# Shaping a nanobody against an AKAP7-like domain

The target was an AKAP7 2'5' RNA ligase-like domain-containing protein from Clostridium grantii, possibly just one domain of it. Its binding site combined helical surface with neighbouring loops.

Target sequence: MGDIMNYYLVALIDENSYIKIQSLQKQLSDEYDLYDKLPMLHMTLEVIEDAELEKLIPSLHNIFKDTKKMKIKIKNGICFEPPFKSVNLKVENDENIKEFVYDVNHCLKSYNFKVRENVDDWDLHISLANTVFSKKEWLKNEFESACKYIMNLSYDIVPEITEIQLWKPINDDDEMVLFKQKLK

Starting nanobody: QVQLQESGGGLVQAGGSLRVSCAASGRGFSRLIMAWFRQAPGKEREFLAAMLVEGFSVYGDSVRGRFTISRDYAKNSVDLQLDGLRPEDTAVYYCAALKGLRGLTEPEFQQYWGQGTQVTVSS

Structure prediction before any mutation:
């Protein structure tokens, strides 16, 4: 009996925005001693459970081959309480990104992949700090301190989504990538 | 060791604009976060804006869209452009140098302060 594996379909942002947000990610990591290697910044578009890669990867190619770059808006932070214990940049759910995420979700469902429910209710975000691949799980008071300032600020950045990737959940930036599609 | 000097305050009519500037001198401030706060009489000091890196700034919710923090390379200063001013914006405006992101909310991480510059907005 094999293990069930979740695959993560993620959107990556333009290099200029990445460097700026990564600076904030690094400051958080240094403040709370969270990471030896900063995780790659991304926005999770979908989680796909227990899929056959031989079927999934060609389907992803069909979904994204003509997808154009799109801007996302970040105005606020958002924090997710335990068990996630994450501090994030909230992605505004305007019509363009809402339609994109909806279309991806429903297209994957039509291909009979097991994906997340309730796509209209998702909080799209880019995680700055969480417990995944950290060298220690940050304390509740550390999370609360970070959340306090992240939640109470307005951000002035408009990244552009430039690439879609499929990841397996391992801490290796090269080996984790199962599929890549640069957007037009 | 780090000295901060604000300038550009003054009297302005409601709806008007003003630009305040913060010049920094001394050693060791290059790794600090430059920020603006204000304090009205009888109120707690309020965070306004910080420049995290060039081209990426954060703002307090009450001033988003009206205030803009920027670097002036000719003057070697960190400036705050105050637009759409209201009488409620009347305060002493302070430049600060923060030791990390905790300085946005925690006084012990607010390492250096300027003397402040008065902004008065008339009806």
């Amino acid at each position: 009996m094999g293990d069930i594996m979740n695959y993560y379909l993620v959107a990556l942002i333009d290099e200029n925005s990445y460097i700026k947000i990564q600076s904030l990610q690094k400051q958080l990591s240094d403040e709370y001693d969270l990471y030896d290697k900063l995780p790659m910044l991304h926005m999770t578009l979908e989680v796909i459970e227990d899929a056959e890669l031989e079927k999934l990867i060609p389907s992803l190619h069909n979904i994204f081959k003509d997808t154009k770059k799109m801007k996302i808006k970040i105005k606020n932070g958002i924090c997710f309480e335990p068990p996630f214990k994450s501090v994030n940049l909230k992605v505004e759910n305007d019509e363009n990104i809402k339609e994109f995420v909806y279309d991806v979700n429903h297209c994957l469902k039509s291909y009979n992949f097991k994906v997340r429910e309730n796509v209209d209710d998702w909080d799209l975000h880019i995680s700055l700090a969480n417990t995944v691949f950290s060298k220690k799980e940050w304390l509740k008071n550390e999370f609360e301190s970070a959340c306090k300032y992240i939640m109470n600020l307005s951000y002035d950045i408009v990244p552009e989504i430039t690439e879609i990737q499929l990841w397996k959940p391992i801490n290796d930036d090269d080996e984790m990538v199962l599929f890549k599609q640069k957007l037009k | 060791q780090v000295q901060l000097q604000e300038s550009g305050g003054g009297l302005v009519q409601a709806g008007g604009s003003l630009r305040v500037s913060c010049a920094a001198s001394g050693r060791g401030f290059s790794r600090l976060i430059m920020a603006w706060f204000r304090q009205a009489p009888g109120k707690e000091r309020e965070f306004l804006a910080a420049m995290l890196v060039e081209g990426f700034s954060v703002y307090g919710d009450s001033v988003r869209g009206r205030f803009t923090i920027s670097r002036d390379y000719a003057k070697n200063s960190v400036d705050l452009q105050l637009d759409g001013l209201r009488p409620e914006d009347t305060a002493v405006y302070y430049c600060a140098a923060l030791k990390g992101l905790r300085g946005l909310t925690e006084p012990e991480f607010q390492q250096y302060w300027g003397q402040g510059t008065q902004v008065t907005v008339s009806s």

Residues are numbered sequentially along each chain, not by an antibody scheme. Target residues L24, L28, Y149, L153, Y155 and I157 offered hydrophobic surface, alongside the polar K20, Q27, E31 and S154. The nanobody met this site with two binding loops, CDR2 and CDR3, and part of its framework.

None of these nanobodies was made or assayed, so all structures and outcomes are predictions. Each variant was built on the current lead, the best design so far, and compared with it.

## CDR2 and CDR3 across the site

The first variant combined S57D in CDR2 with G100L in CDR3. S57 had only grazed target S154, Y155 and D156, and G100 had grazed target E31. The pair came out far behind in the prediction, with no reliable binding pose. The added charge or the loss of glycine's flexibility may have been responsible, but their effects could not be separated.

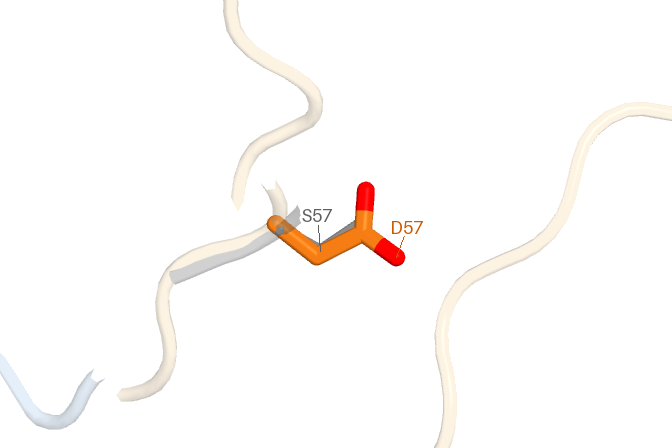
S57D laid onto the earlier pose, with the old side chain gray and the new one orange; target residues, blue elsewhere, are too distant to be drawn. In every panel, a dashed line is a polar contact in that particular model; the text follows the consensus of the predictions, so the two can differ.

R102Y replaced a CDR3 arginine that lay against target E31. This variant fell far behind the starting design and could not be placed on the target with confidence. A rigid, neutral ring was probably a poor substitute for a flexible positive side chain near a glutamate.

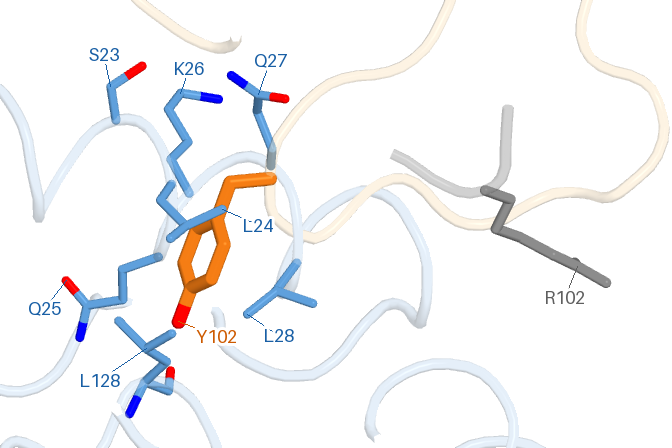
R102Y laid onto the earlier pose, with target residues S23 to L28 and L128.

L104S changed a CDR3 leucine that rested on target Y149. The prediction put it far behind, and no dependable pose emerged. Serine is small and polar, so it likely could not supply the hydrophobic cover that leucine gave the tyrosine ring.

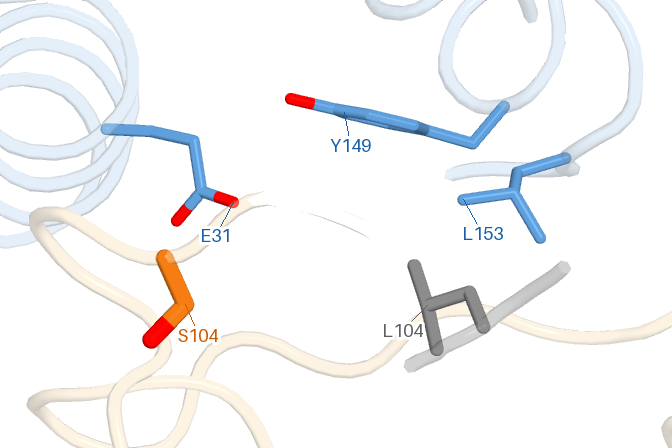
L104S laid onto the earlier pose, with target E31, Y149 and L153.

Further along CDR3, E106W replaced a glutamate that hydrogen-bonded to target S145. It finished far behind, with its placement uncertain. The bulky indole may have fitted poorly in this polar spot or disturbed the loop.

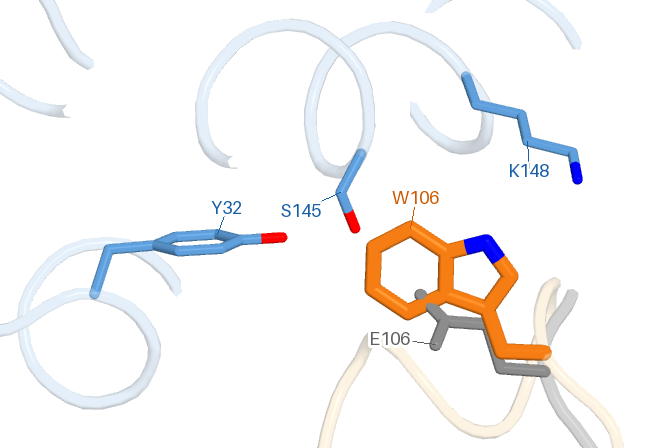
E106W laid onto the earlier pose, with target Y32, S145 and K148.

L101G removed a CDR3 side chain nestled among target L24, Q27, L28 and Y149. The variant came out behind and lacked a trustworthy pose. Glycine presumably left that largely hydrophobic space empty while also loosening the loop.

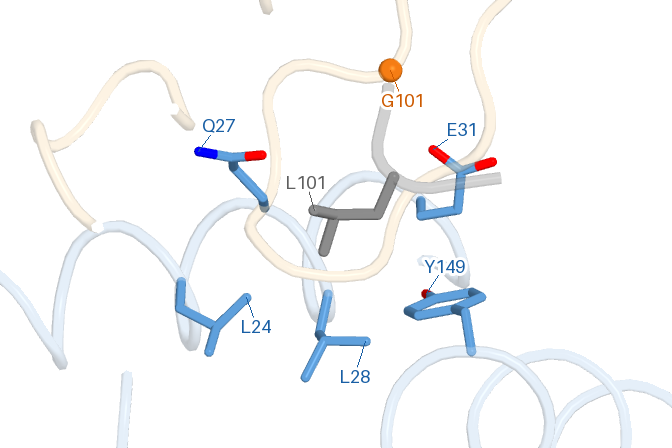
L101G laid onto the earlier pose, with target L24, Q27, L28, E31 and Y149.

In CDR2, F56E replaced a ring that sat against target K20, L24, Y155 and I157. This too ended behind, without a reliable pose. Although glutamate could in principle pair with the lysine, burying a charge among the other three residues was probably costly. The starting design remained the current lead.

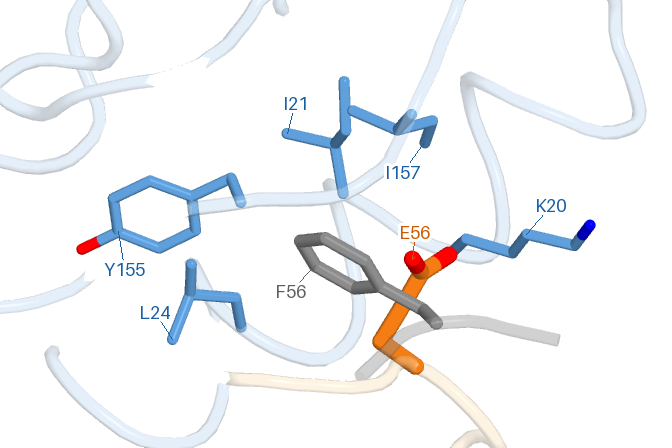
F56E laid onto the earlier pose, with target K20, I21, L24, Y155 and I157.

S57A and V58I were made together in CDR2. S57 had brushed target S154 to D156, while V58 leaned on target L153 and Y155. The pair came out ahead in the prediction, and both mutations were carried forward.

A57 made no steady contact, and I58 kept valine's partners. Elsewhere, binder T105 left target Y149 and binder E106 lost its hydrogen bond to target S145, so that bond appeared dispensable. Isoleucine's extra carbon may have filled the hydrophobic patch better, but neither mutation was tried alone.

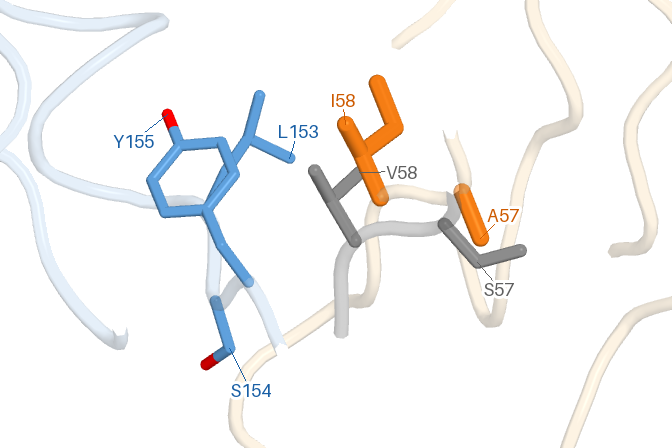
V58I and S57A, with target L153, S154 and Y155.

R102K exchanged the CDR3 arginine, which in the current lead touched target E31 and formed a salt bridge with it. Lysine moved the design ahead and was kept. K102 lay against target Y149, while binder L101 gained contact with target E31, including a backbone hydrogen bond. Taken with R102Y, this suggested that a flexible positive side chain suited the position, even without the salt bridge.

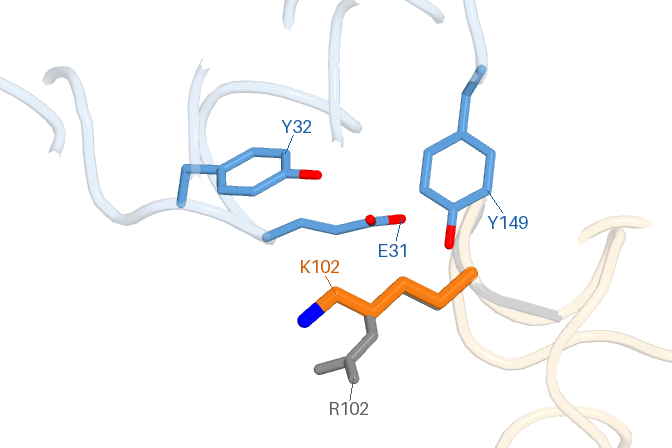
R102K, with target E31, Y32 and Y149.

## CDR2 beside the target helix

L52N altered a leucine in contact with target S23 and L24. It landed far behind the current lead, and the model found no convincing pose. Asparagine is close to leucine in size but polar, which pointed to a need for hydrophobic surface here.

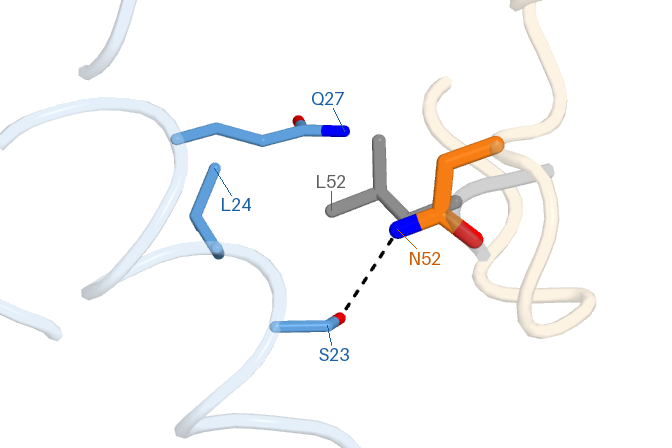
L52N, with target S23, L24 and Q27.

G55K added a side chain where glycine had only skimmed target K20. The result was far behind. K55 still made little contact with that lysine, and binder I33, L52 and F56 lost contacts with target Q27, S23 and I21, respectively. Repulsion between the lysines, or strain in a turn suited to glycine, could explain this.

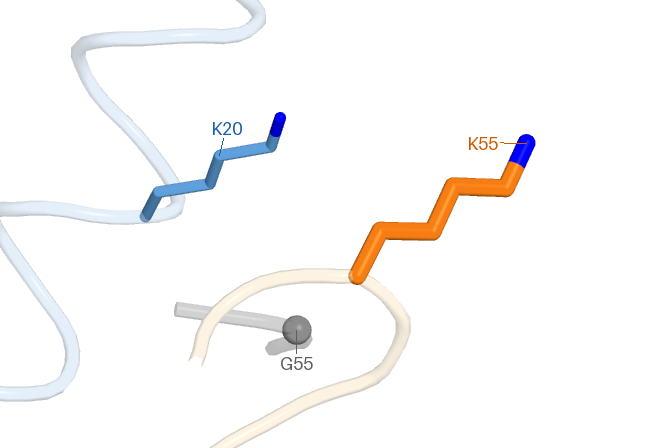
G55K, with target K20.

## The target loop at S154 and the helix at E31

Y59P changed a CDR2 residue whose backbone hydrogen-bonded to the backbone of target S154. It came out behind. P59 still touched that serine, but the bond was gone and the pose shifted. Binder V53 took over target S23 and L24 from binder L52, binder F56 reached target L89, and framework F47 left target L153. Proline lacks an amide hydrogen and restricts the backbone, either of which may have spoiled the pairing.

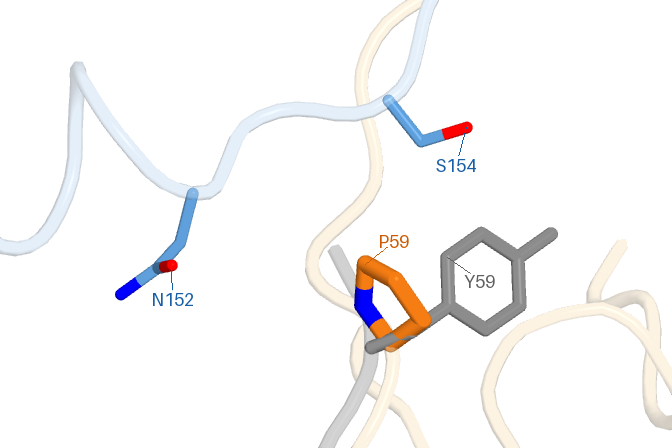
Y59P, with the old binder laid onto the new pose beside target N152 and S154.

In CDR3, G100H replaced a glycine that lightly touched target Q27 and E31. The prediction placed it behind the current lead. Binder H100 and K102 both settled against target E31. Binder L101 moved its backbone hydrogen bond from target E31 to Q27 and lost target L28, while binder I33 lost target Q27. The new contacts apparently did not repay the lost hydrophobic packing.

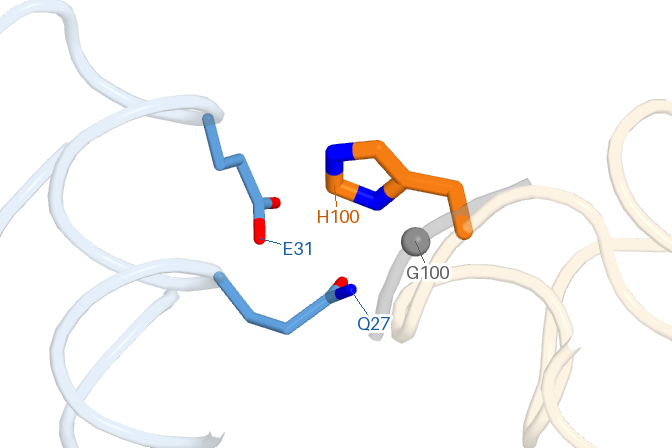
G100H, with target Q27 and E31.

Another variant paired Y59P with L104V. Y59 had its backbone bond to target S154, and L104 now rested on target L153. Together they fell far behind. In a shifted pose, P59 touched the serine without the bond, V104 only grazed target Y149, and framework F47 again lost target L153. Since Y59P alone had cost less, the shorter valine probably added to the damage.

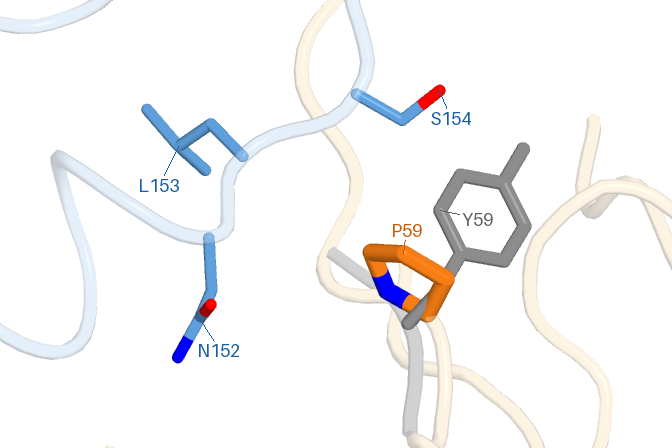
Y59P in the double variant, with the old binder laid onto the new pose beside target N152, L153 and S154.

Y59D put aspartate in place of the same tyrosine, the backbone partner of target S154. It trailed far behind. D59 hydrogen-bonded to the serine, but the backbone pairing disappeared and the pose shifted, with many of the changes seen for proline. Aspartate has an ordinary backbone, so proline's peculiarities could not be the whole explanation. The tyrosine side chain likely helped hold this strand in position.

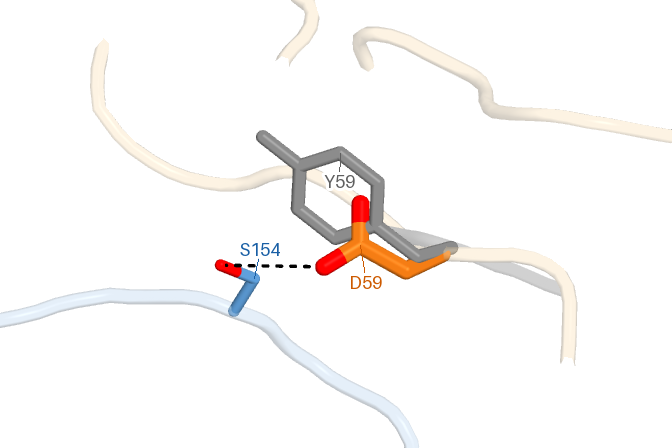
Y59D, with the old binder laid onto the new pose beside target S154.

## The helix face around target Q27

L52I in CDR2 came together with L101Y in CDR3. L52 had touched target S23 and L24, while L101 contacted target L24, Q27, L28 and E31, with a backbone hydrogen bond to the last. The variant came out far behind and had no credible pose. Tyrosine may have been too large, or isoleucine's branching awkward, but the blame could not be assigned.

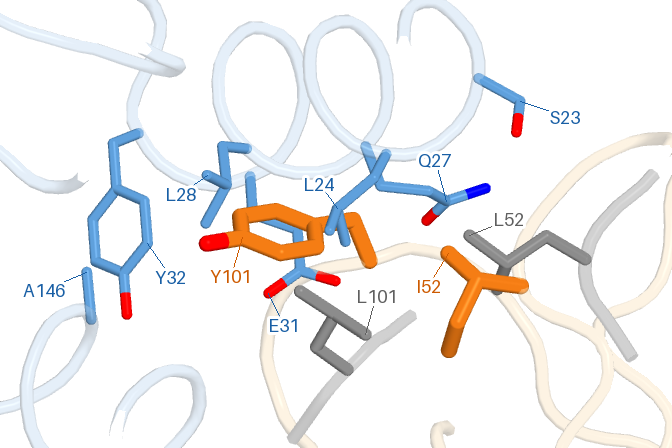
L101Y and L52I laid onto the earlier pose, with target residues including S23, L24, Q27, L28 and E31.

I33F enlarged a CDR1 residue that lay against target Q27. It ended behind in the prediction. F33 kept that contact, but the pose shifted. Binder E54 reached target K20 and Y155, while binder L52 lost target S23 and L24 and framework F47 lost target L153. The ring may have pushed the nanobody out of its earlier seating.

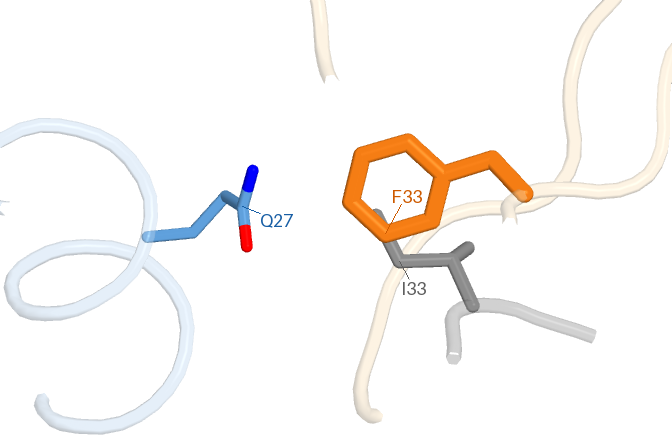
I33F, with target Q27.

L52W enlarged the CDR2 leucine that lay against target S23 and L24. This variant came out ahead and became the current lead. W52 kept both contacts and added packing and a hydrogen bond with target Q27, which binder I33 and L101 no longer touched. Binder E54 traded packing for a hydrogen bond at target S23, and binder L104 regained target Y149. Tryptophan probably suited this mixed surface because it offers a hydrogen-bond donor together with the broad hydrophobic face that asparagine lacked.

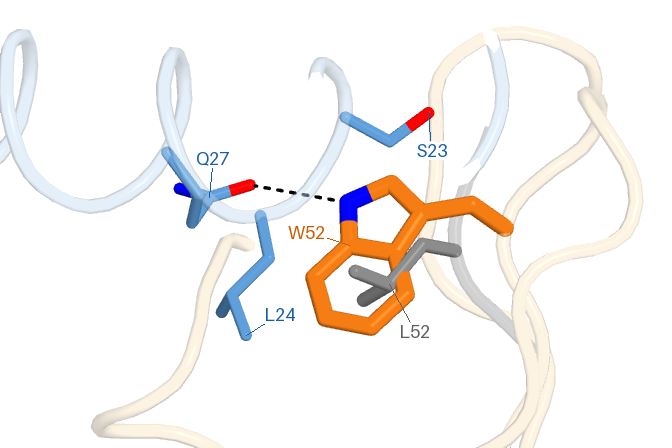
L52W, with target S23, L24 and Q27.

## The whole interface

The best design carried L52W, S57A, V58I and R102K. It came out far ahead of the start in the prediction, and its interface was modelled with confidence.

Final nanobody: QVQLQESGGGLVQAGGSLRVSCAASGRGFSRLIMAWFRQAPGKEREFLAAMWVEGFAIYGDSVRGRFTISRDYAKNSVDLQLDGLRPEDTAVYYCAALKGLKGLTEPEFQQYWGQGTQVTVSS

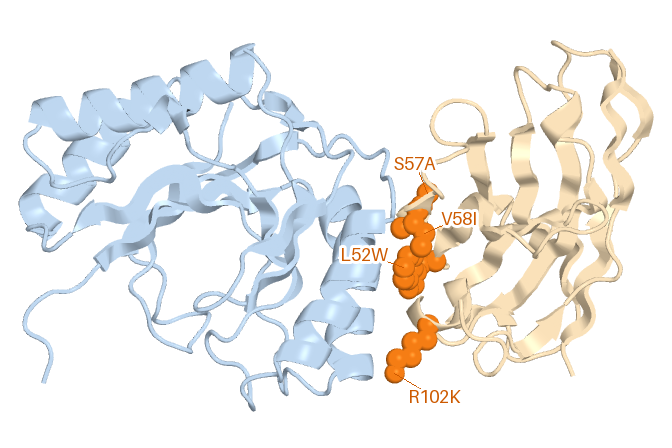
The final complex, with the target pale blue, the binder pale orange and the side chains that differ from the start as orange spheres.

The predictions favored hydrophobic side chains over the target's hydrophobic surface. Binder F56 covered target L24, Y155 and I157, binder L101 met target L24 and L28, and binder L104 lay on target Y149 and L153. Binder I58, favored together with A57, joined framework F47 at target L153.

Polar contacts completed the modelled interface. Binder position 52 did best with tryptophan reaching target Q27, position 102 with lysine, and position 59 with tyrosine, its backbone paired to target S154. Framework D61 and R64 also hydrogen-bonded to that serine, though neither was varied.

The predictions disfavored a negative charge at binder position 56, a small polar residue at 52, shorter side chains at 101 or 104, and aromatic rings at 33, 102 or 106. They also favored keeping the glycines at 55 and 100, and avoiding mutations that gained new contacts by shifting the whole pose.